# Side-chain replacements in a minibinder against a phage protein

The target is a phage protein, or possibly one domain of it: MIFVFEFMNDEFDYAIFNALHNPDLNEFNEMFSDALSMSEEYCGECQRVCVTVFENKEKTYEELFFDANKATEWFLERGFA

The starting design is a 77-residue minibinder: SVRIIKATVTKDGPDASVLLEFDGLSVQVKIDLILITEENTAYEKEVILPKGDSSVTVDFKDMADLKKATTEVLEEN

The two are predicted to dock like this:
Amino acid sequence: MIFVFEFMNDEFDYAIFNALHNPDLNEFNEMFSDALSMSEEYCGECQRVCVTVFENKEKTYEELFFDANKATEWFLERGFA
Amino acid sequence: SVRIIKATVTKDGPDASVLLEFDGLSVQVKIDLILITEENTAYEKEVILPKGDSSVTVDFKDMADLKKATTEVLEEN
Repeated sequence: MIFVFEFMNDEFDYAIFNALHNPDLNEFNEMFSDALSMSEEYCGECQRVCVTVFENKEKTYEELFFDANKATEWFLERGFA
Repeated sequence: SVRIIKATVTKDGPDASVLLEFDGLSVQVKIDLILITEENTAYEKEVILPKGDSSVTVDFKDMADLKKATTEVLEEN
């Protein structure tokens, strides 16, 4: 599974590209927190992260988060390991 | 650690190029370049980022449907 992390600002779509292969919870949480921090630093106010999951090269999930705790809950609820 | 600042896709007819921009490297870095198509299919290519560089261009033939690209750092030497 490939997890793709993207962020965007209020004025235009702007992707900062980071991805992980088969992350555990700690790796997922660290990358998500980095994406939020980069979003705020780069855009000033935009703190939205889109997480897209690819399985066997096909998109299987796409979720938008404003909150790291919600992203963690989602990761655990889906049973990603 | 290295951070990819920007990955820009440019198209030229049937072909595509990806410009990767990053902070200047003190060591060579190996990345996984992840290519996402308009059909939401992901392809992967290992790319070497040379020591001392701040950008790399990677060219792809017959990839007119390339939408965007992202990366994962694999190794820092």

Every structure and effect on binding described here is a computed estimate, presumably reasonable but not measured.

The binder sits against the target mainly through three strands. On strand 6, T71 pairs its backbone with target A19, K68 forms a salt bridge with target E6, T70 rests on target V4, and E72 lies along target A19, L20 and H21. On strand 3, I36 covers target V4 and F54. On strand 4, N40 and A42 make backbone hydrogen bonds to target K59 and K57, respectively. Three binder acids, D32, E44 and E72, hydrogen-bond to target H21.

## E44->R

Arginine at binder position 44 is expected to reduce affinity greatly. The glutamate touches target I2 and hydrogen-bonds to target H21, whereas the variant cannot be placed reliably on the target. A longer side chain of opposite charge probably suits the histidine poorly.

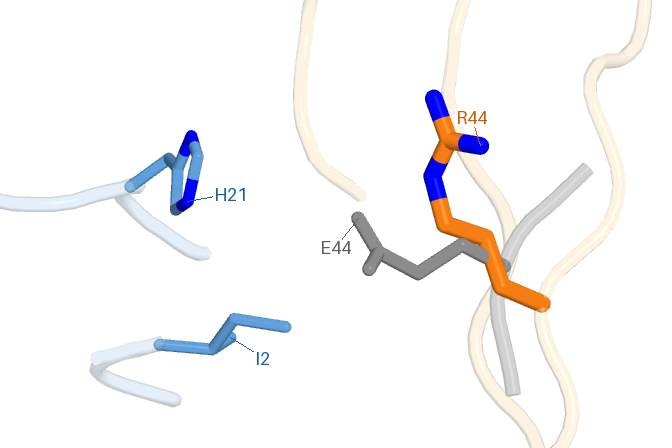
E44->R beside target I2 and H21, with the old side chain gray, the new one orange and target residues blue. In every panel, a dashed line is a polar contact in that particular model; the discussion ignores those that don't recur across predictions.

## E72->H

This variant is a poorer predicted binder. Histidine still lies along target A19, L20 and H21, but trades the glutamate's hydrogen bonds with target H21 for one to the backbone of target A19, apparently an inadequate substitute.

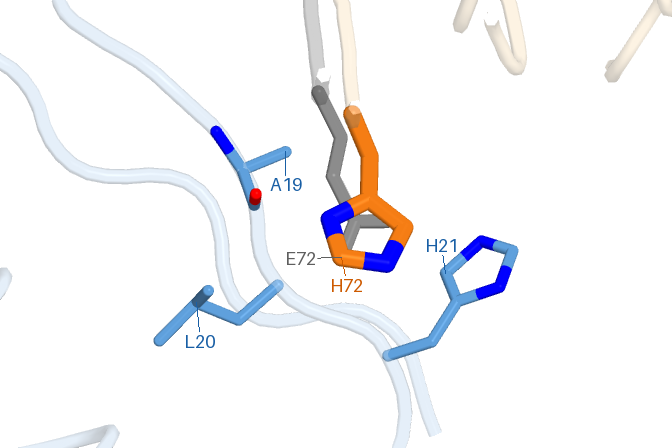
E72->H with target A19, L20 and H21.

## K68->F

Phenylalanine in place of K68 brings a large predicted loss, and no dependable binding arrangement emerges. An aromatic ring cannot form the lysine's salt bridge with target E6, which may be part of the reason.

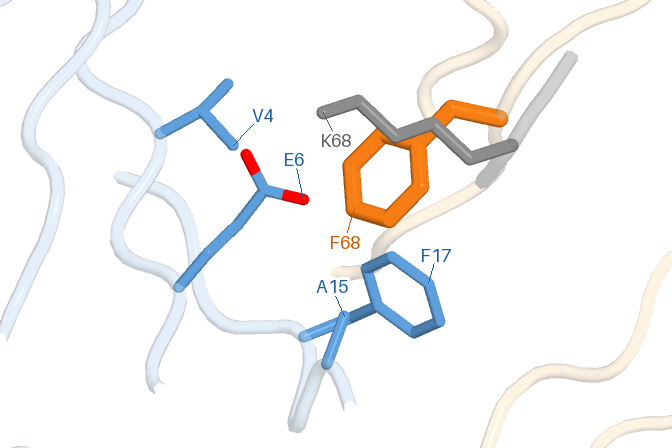
K68->F, overlaid on the earlier design's pose, with target V4, E6, A15 and F17.

## K6->L

Predicted affinity is essentially unchanged by this replacement on strand 1. Neither residue keeps a consistent contact with the target, although binder D32 now packs against target H21. The starting design remains the running best.

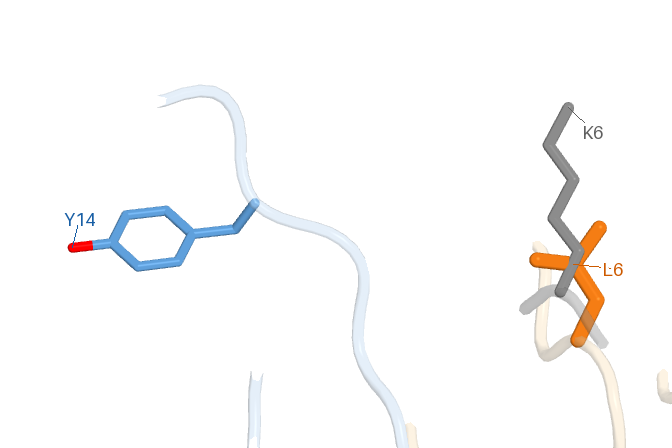
K6->L with target Y14.

## E72->D

Shortening this acid is expected to enhance affinity, and the variant becomes the running best. Aspartate keeps the packing along target A19, L20 and H21 and the hydrogen bonds to the histidine and its backbone. Binder D32 also settles against target H21, but it does so without benefit in K6->L, so the contacts do not clearly explain the gain.

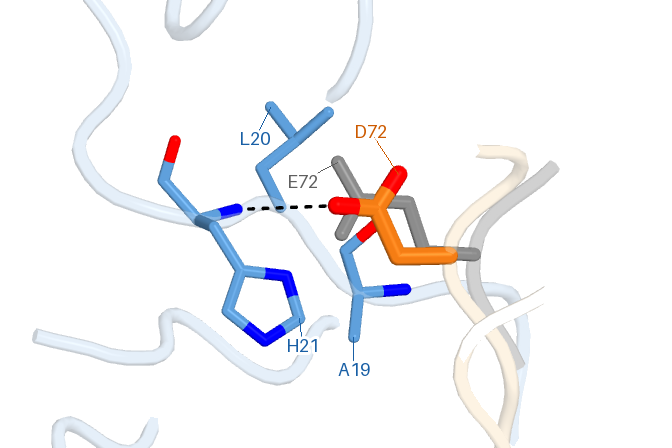
E72->D with target A19, L20 and H21.

## D72->L

Leucine at the same position makes a much poorer predicted binder. It touches the same three target residues, but its side chain cannot hydrogen-bond, and binder D32 and E44 lose their bonds to target H21 as well. New contacts from binder V73 and T71 around target N18 and A19 do not compensate. The acids around the histidine seem to depend on one another.

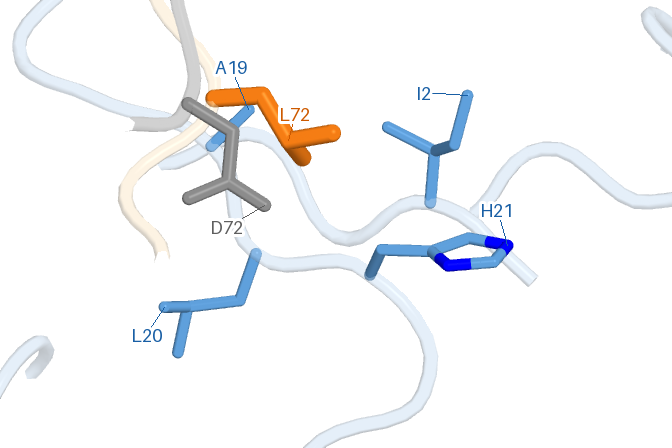
D72->L with target I2, A19, L20 and H21.

## K68->L

This replacement is expected to reduce affinity. Lysine pairs with target E6 and, in the running best, leans on target I16, while leucine makes no lasting contact. Together with the phenylalanine result, this suggests that the site calls for a positive charge on a long, flexible side chain.

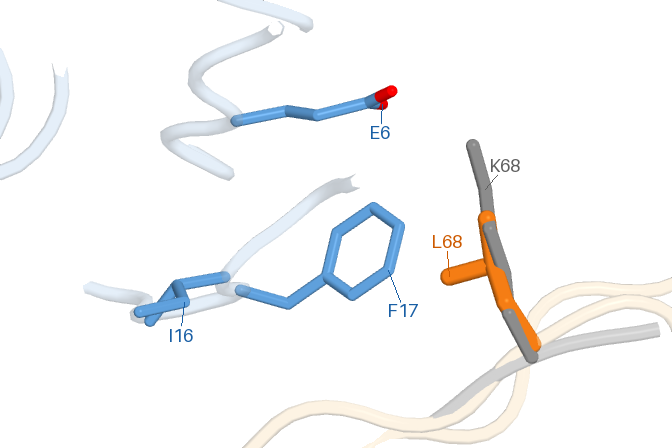
K68->L with target E6, I16 and F17.

## T70->V

Valine for T70 gives a predicted loss. Threonine touches target V4 and I16, but valine retains only the first. The two side chains are nearly the same size, so the hydroxyl may help to seat this part of strand 6.

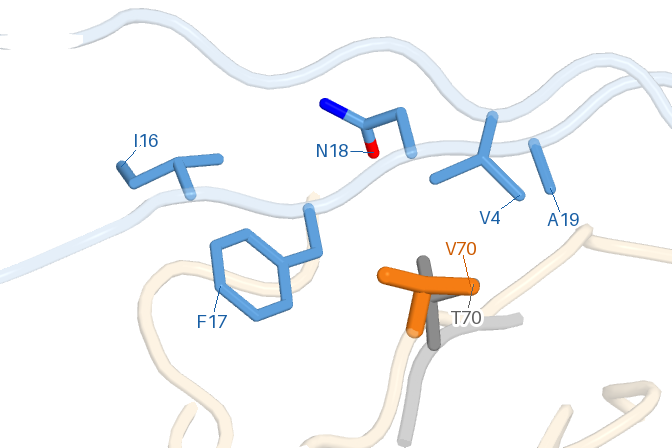
T70->V with target V4, I16, F17, N18 and A19.

## I4->L

A predicted gain follows this replacement in a binder loop, and L4 joins D72 in the running best. Isoleucine has no regular partner on the target, whereas leucine hydrogen-bonds through its backbone to target N18. Binder K68 also adds packing against target E6. Moving the side-chain branch away from the backbone may let the loop adjust.

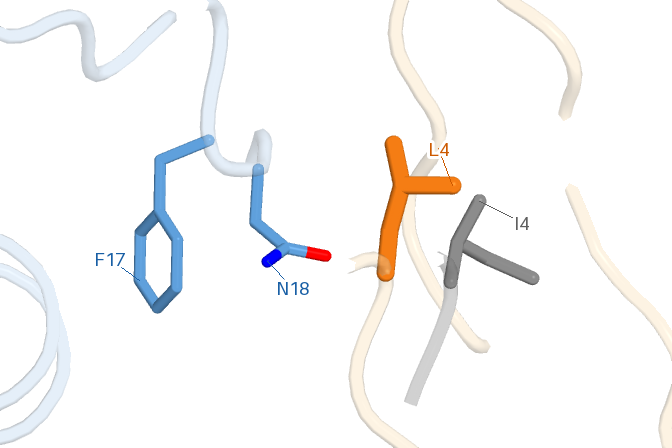
I4->L with target F17 and N18.

## E44->F

Phenylalanine at position 44 is expected to reduce affinity sharply. The glutamate's contacts with target I2 and H21 give way to a complex with no trustworthy geometry. A ring might in principle suit the isoleucine, but it cannot replace a carboxylate's hydrogen bond to the histidine.

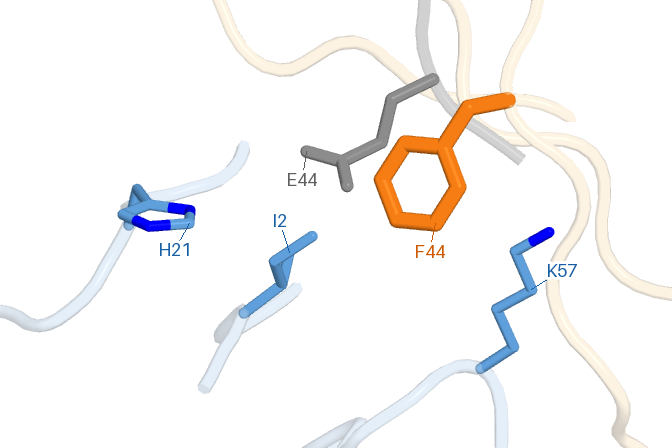
E44->F with target I2, H21 and K57.

## L4->S

With serine at position 4, predicted binding stays about level, and L4 is retained. The backbone bond to target N18 disappears, as do several other contacts, including that of binder R3 with target M38, while binder I34 reaches target H21. The bond made by L4 therefore looks dispensable.

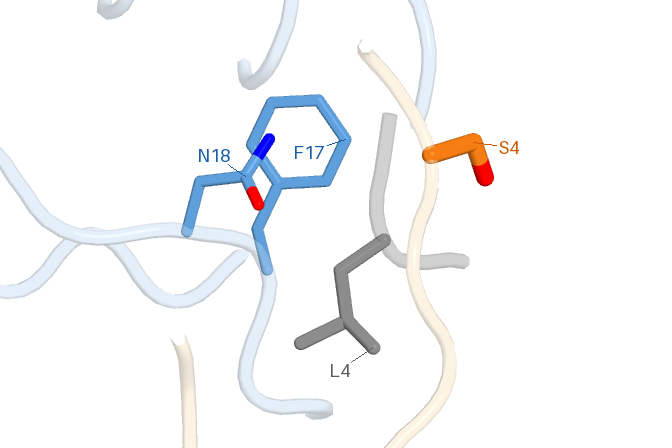
L4->S with target F17 and N18.

## L4->H

Histidine here brings neither a predicted gain nor a loss, so L4 stays. It only grazes target F17 and M38, lacks the bond to target N18, and shifts the other contacts as serine does. Since three dissimilar residues perform alike, the earlier gain may owe more to removing isoleucine than to adding leucine.

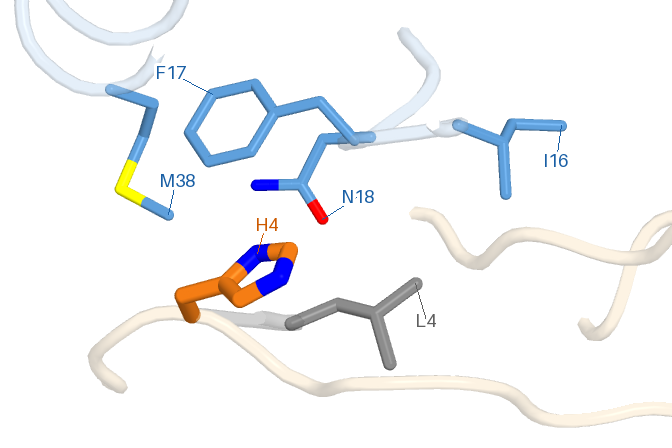
L4->H with target I16, F17, N18 and M38.

## D72->E

Restoring glutamate leaves expected affinity much the same, and D72 is kept. Both acids make the same contacts with target A19, L20 and H21. Aspartate's earlier advantage does not show in this L4 background, so the case for an acid is firmer than the case for a particular length.

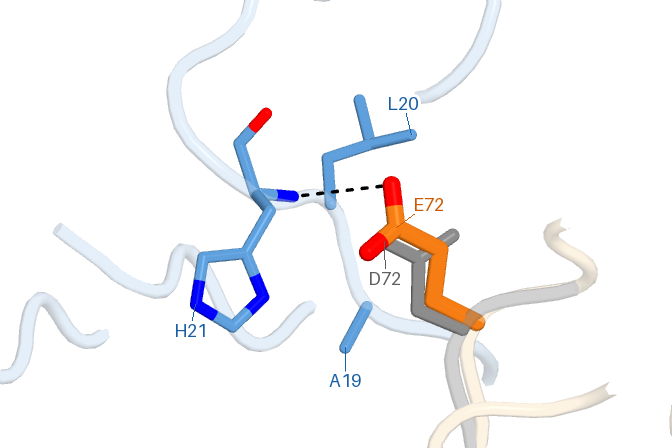
D72->E with target A19, L20 and H21.

## I36->T

Threonine at position 36 causes a large predicted loss. Isoleucine spans target V4 and F54, while threonine reaches only the phenylalanine, and binder L4 loses its bond to target N18. A smaller, more polar side chain probably leaves this hydrophobic patch poorly covered.

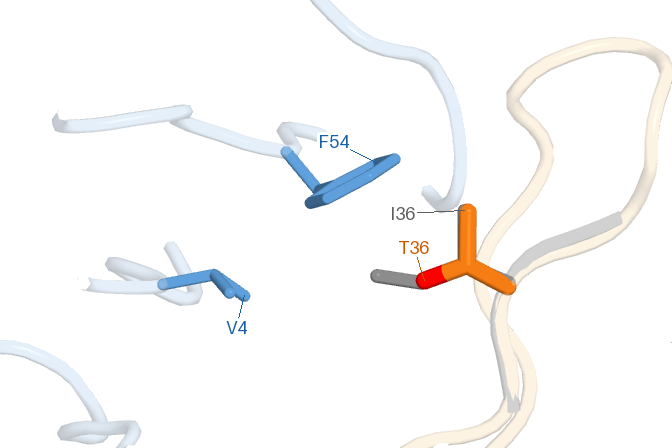
I36->T with target V4 and F54.

## E44->W

The tryptophan variant is a far poorer predicted binder. Its position on the target is too uncertain to show what replaces the glutamate's contacts with target I2 and H21. Arginine, phenylalanine and tryptophan all add bulk and remove the acid, so crowding and lost polar bonding cannot be separated as causes.

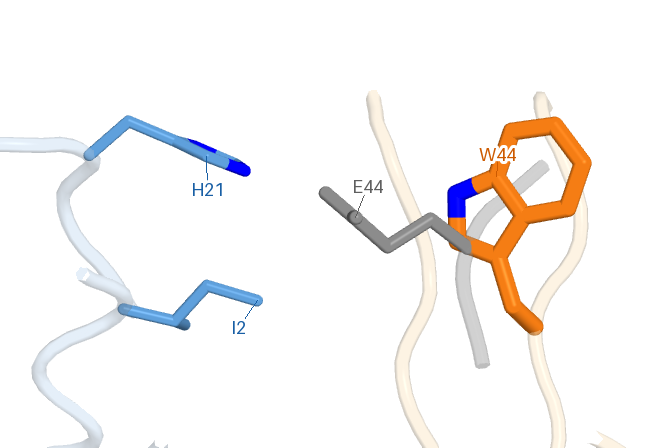
E44->W, overlaid on the earlier design's pose, with target I2 and H21.

## T71->V

Valine at position 71 is expected to enhance affinity and is carried forward alongside L4 and D72. The backbone pairing with target A19 persists. Elsewhere, binder R3 moves from target M38 to target M31, and binder N40 loses its backbone bond to target K59. Valine adds no contact of its own, but its preference for strands may steady the pairing.

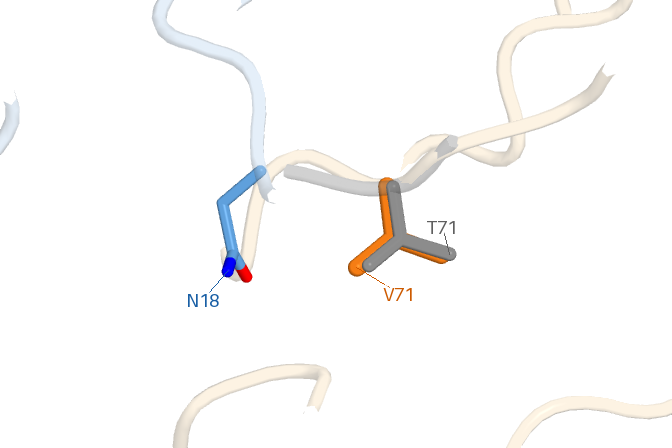
T71->V with target N18.

## V71->W

Enlarging this residue to tryptophan gives a predicted loss. It keeps the backbone bond to target A19 and adds a hydrogen bond to target N18. However, binder L4 loses its bond to that asparagine, and binder R3 loses both its packing on target M31 and its salt bridge with target D34. The large ring may displace the binder's N-terminal loop.

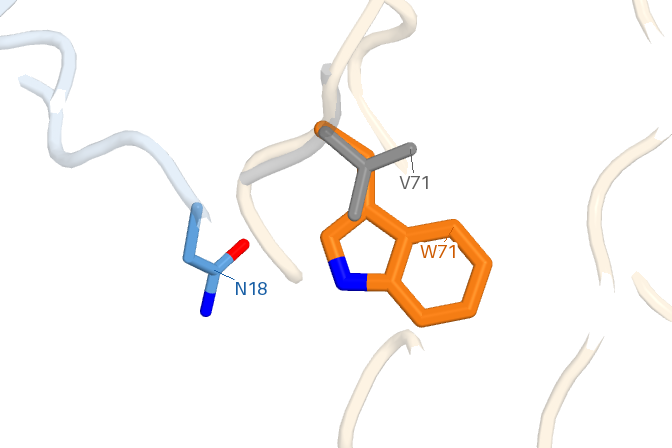
V71->W with target N18.

## I36->F

Phenylalanine at position 36 makes a poorer predicted binder. Like isoleucine, it contacts target V4 and F54, but binder A42 no longer rests on target F54. The patch appears to need a good fit as well as hydrophobicity, and the ring may crowd its neighbor.

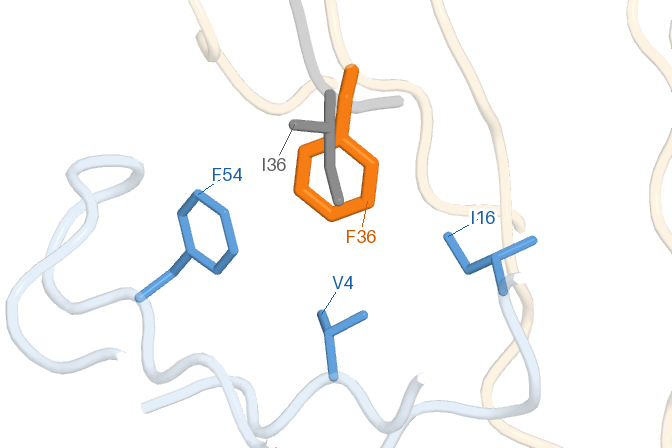
I36->F with target V4, I16 and F54.

## The design with I4->L, T71->V and E72->D

The best design overall carries these three replacements. It is a far better predicted binder than the starting design, and its interface is modelled with confidence.

Its sequence is: SVRLIKATVTKDGPDASVLLEFDGLSVQVKIDLILITEENTAYEKEVILPKGDSSVTVDFKDMADLKKATVDVLEEN

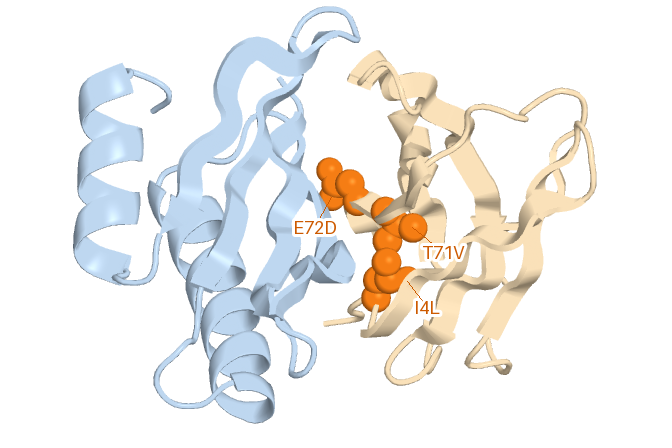
The whole final complex, with the target pale blue, the binder pale orange and the side chains changed by I4->L, T71->V and E72->D as orange spheres.

## What this target wants from a binder

The predictions favor a cluster of acids around target H21, supplied by binder D32, E44 and either aspartate or glutamate at position 72, though D32 itself is untested. They also favor lysine at binder position 68 opposite target E6, a medium-sized aliphatic residue such as isoleucine at 36 over target V4 and F54, and threonine at 70 against target V4 and I16.

Backbone pairing holds binder A42 to target K57 and binder position 71 to target A19, where valine does better than threonine or tryptophan. In the final model, binder R3 adds salt bridges to E30 and D34 on a target helix, while binder position 4 accepts leucine, serine or histidine.

The predictions disfavor bulky, nonacidic residues at binder position 44, leucine or histidine at 72, hydrophobic residues at 68, valine at 70, and a small polar or aromatic side chain at 36.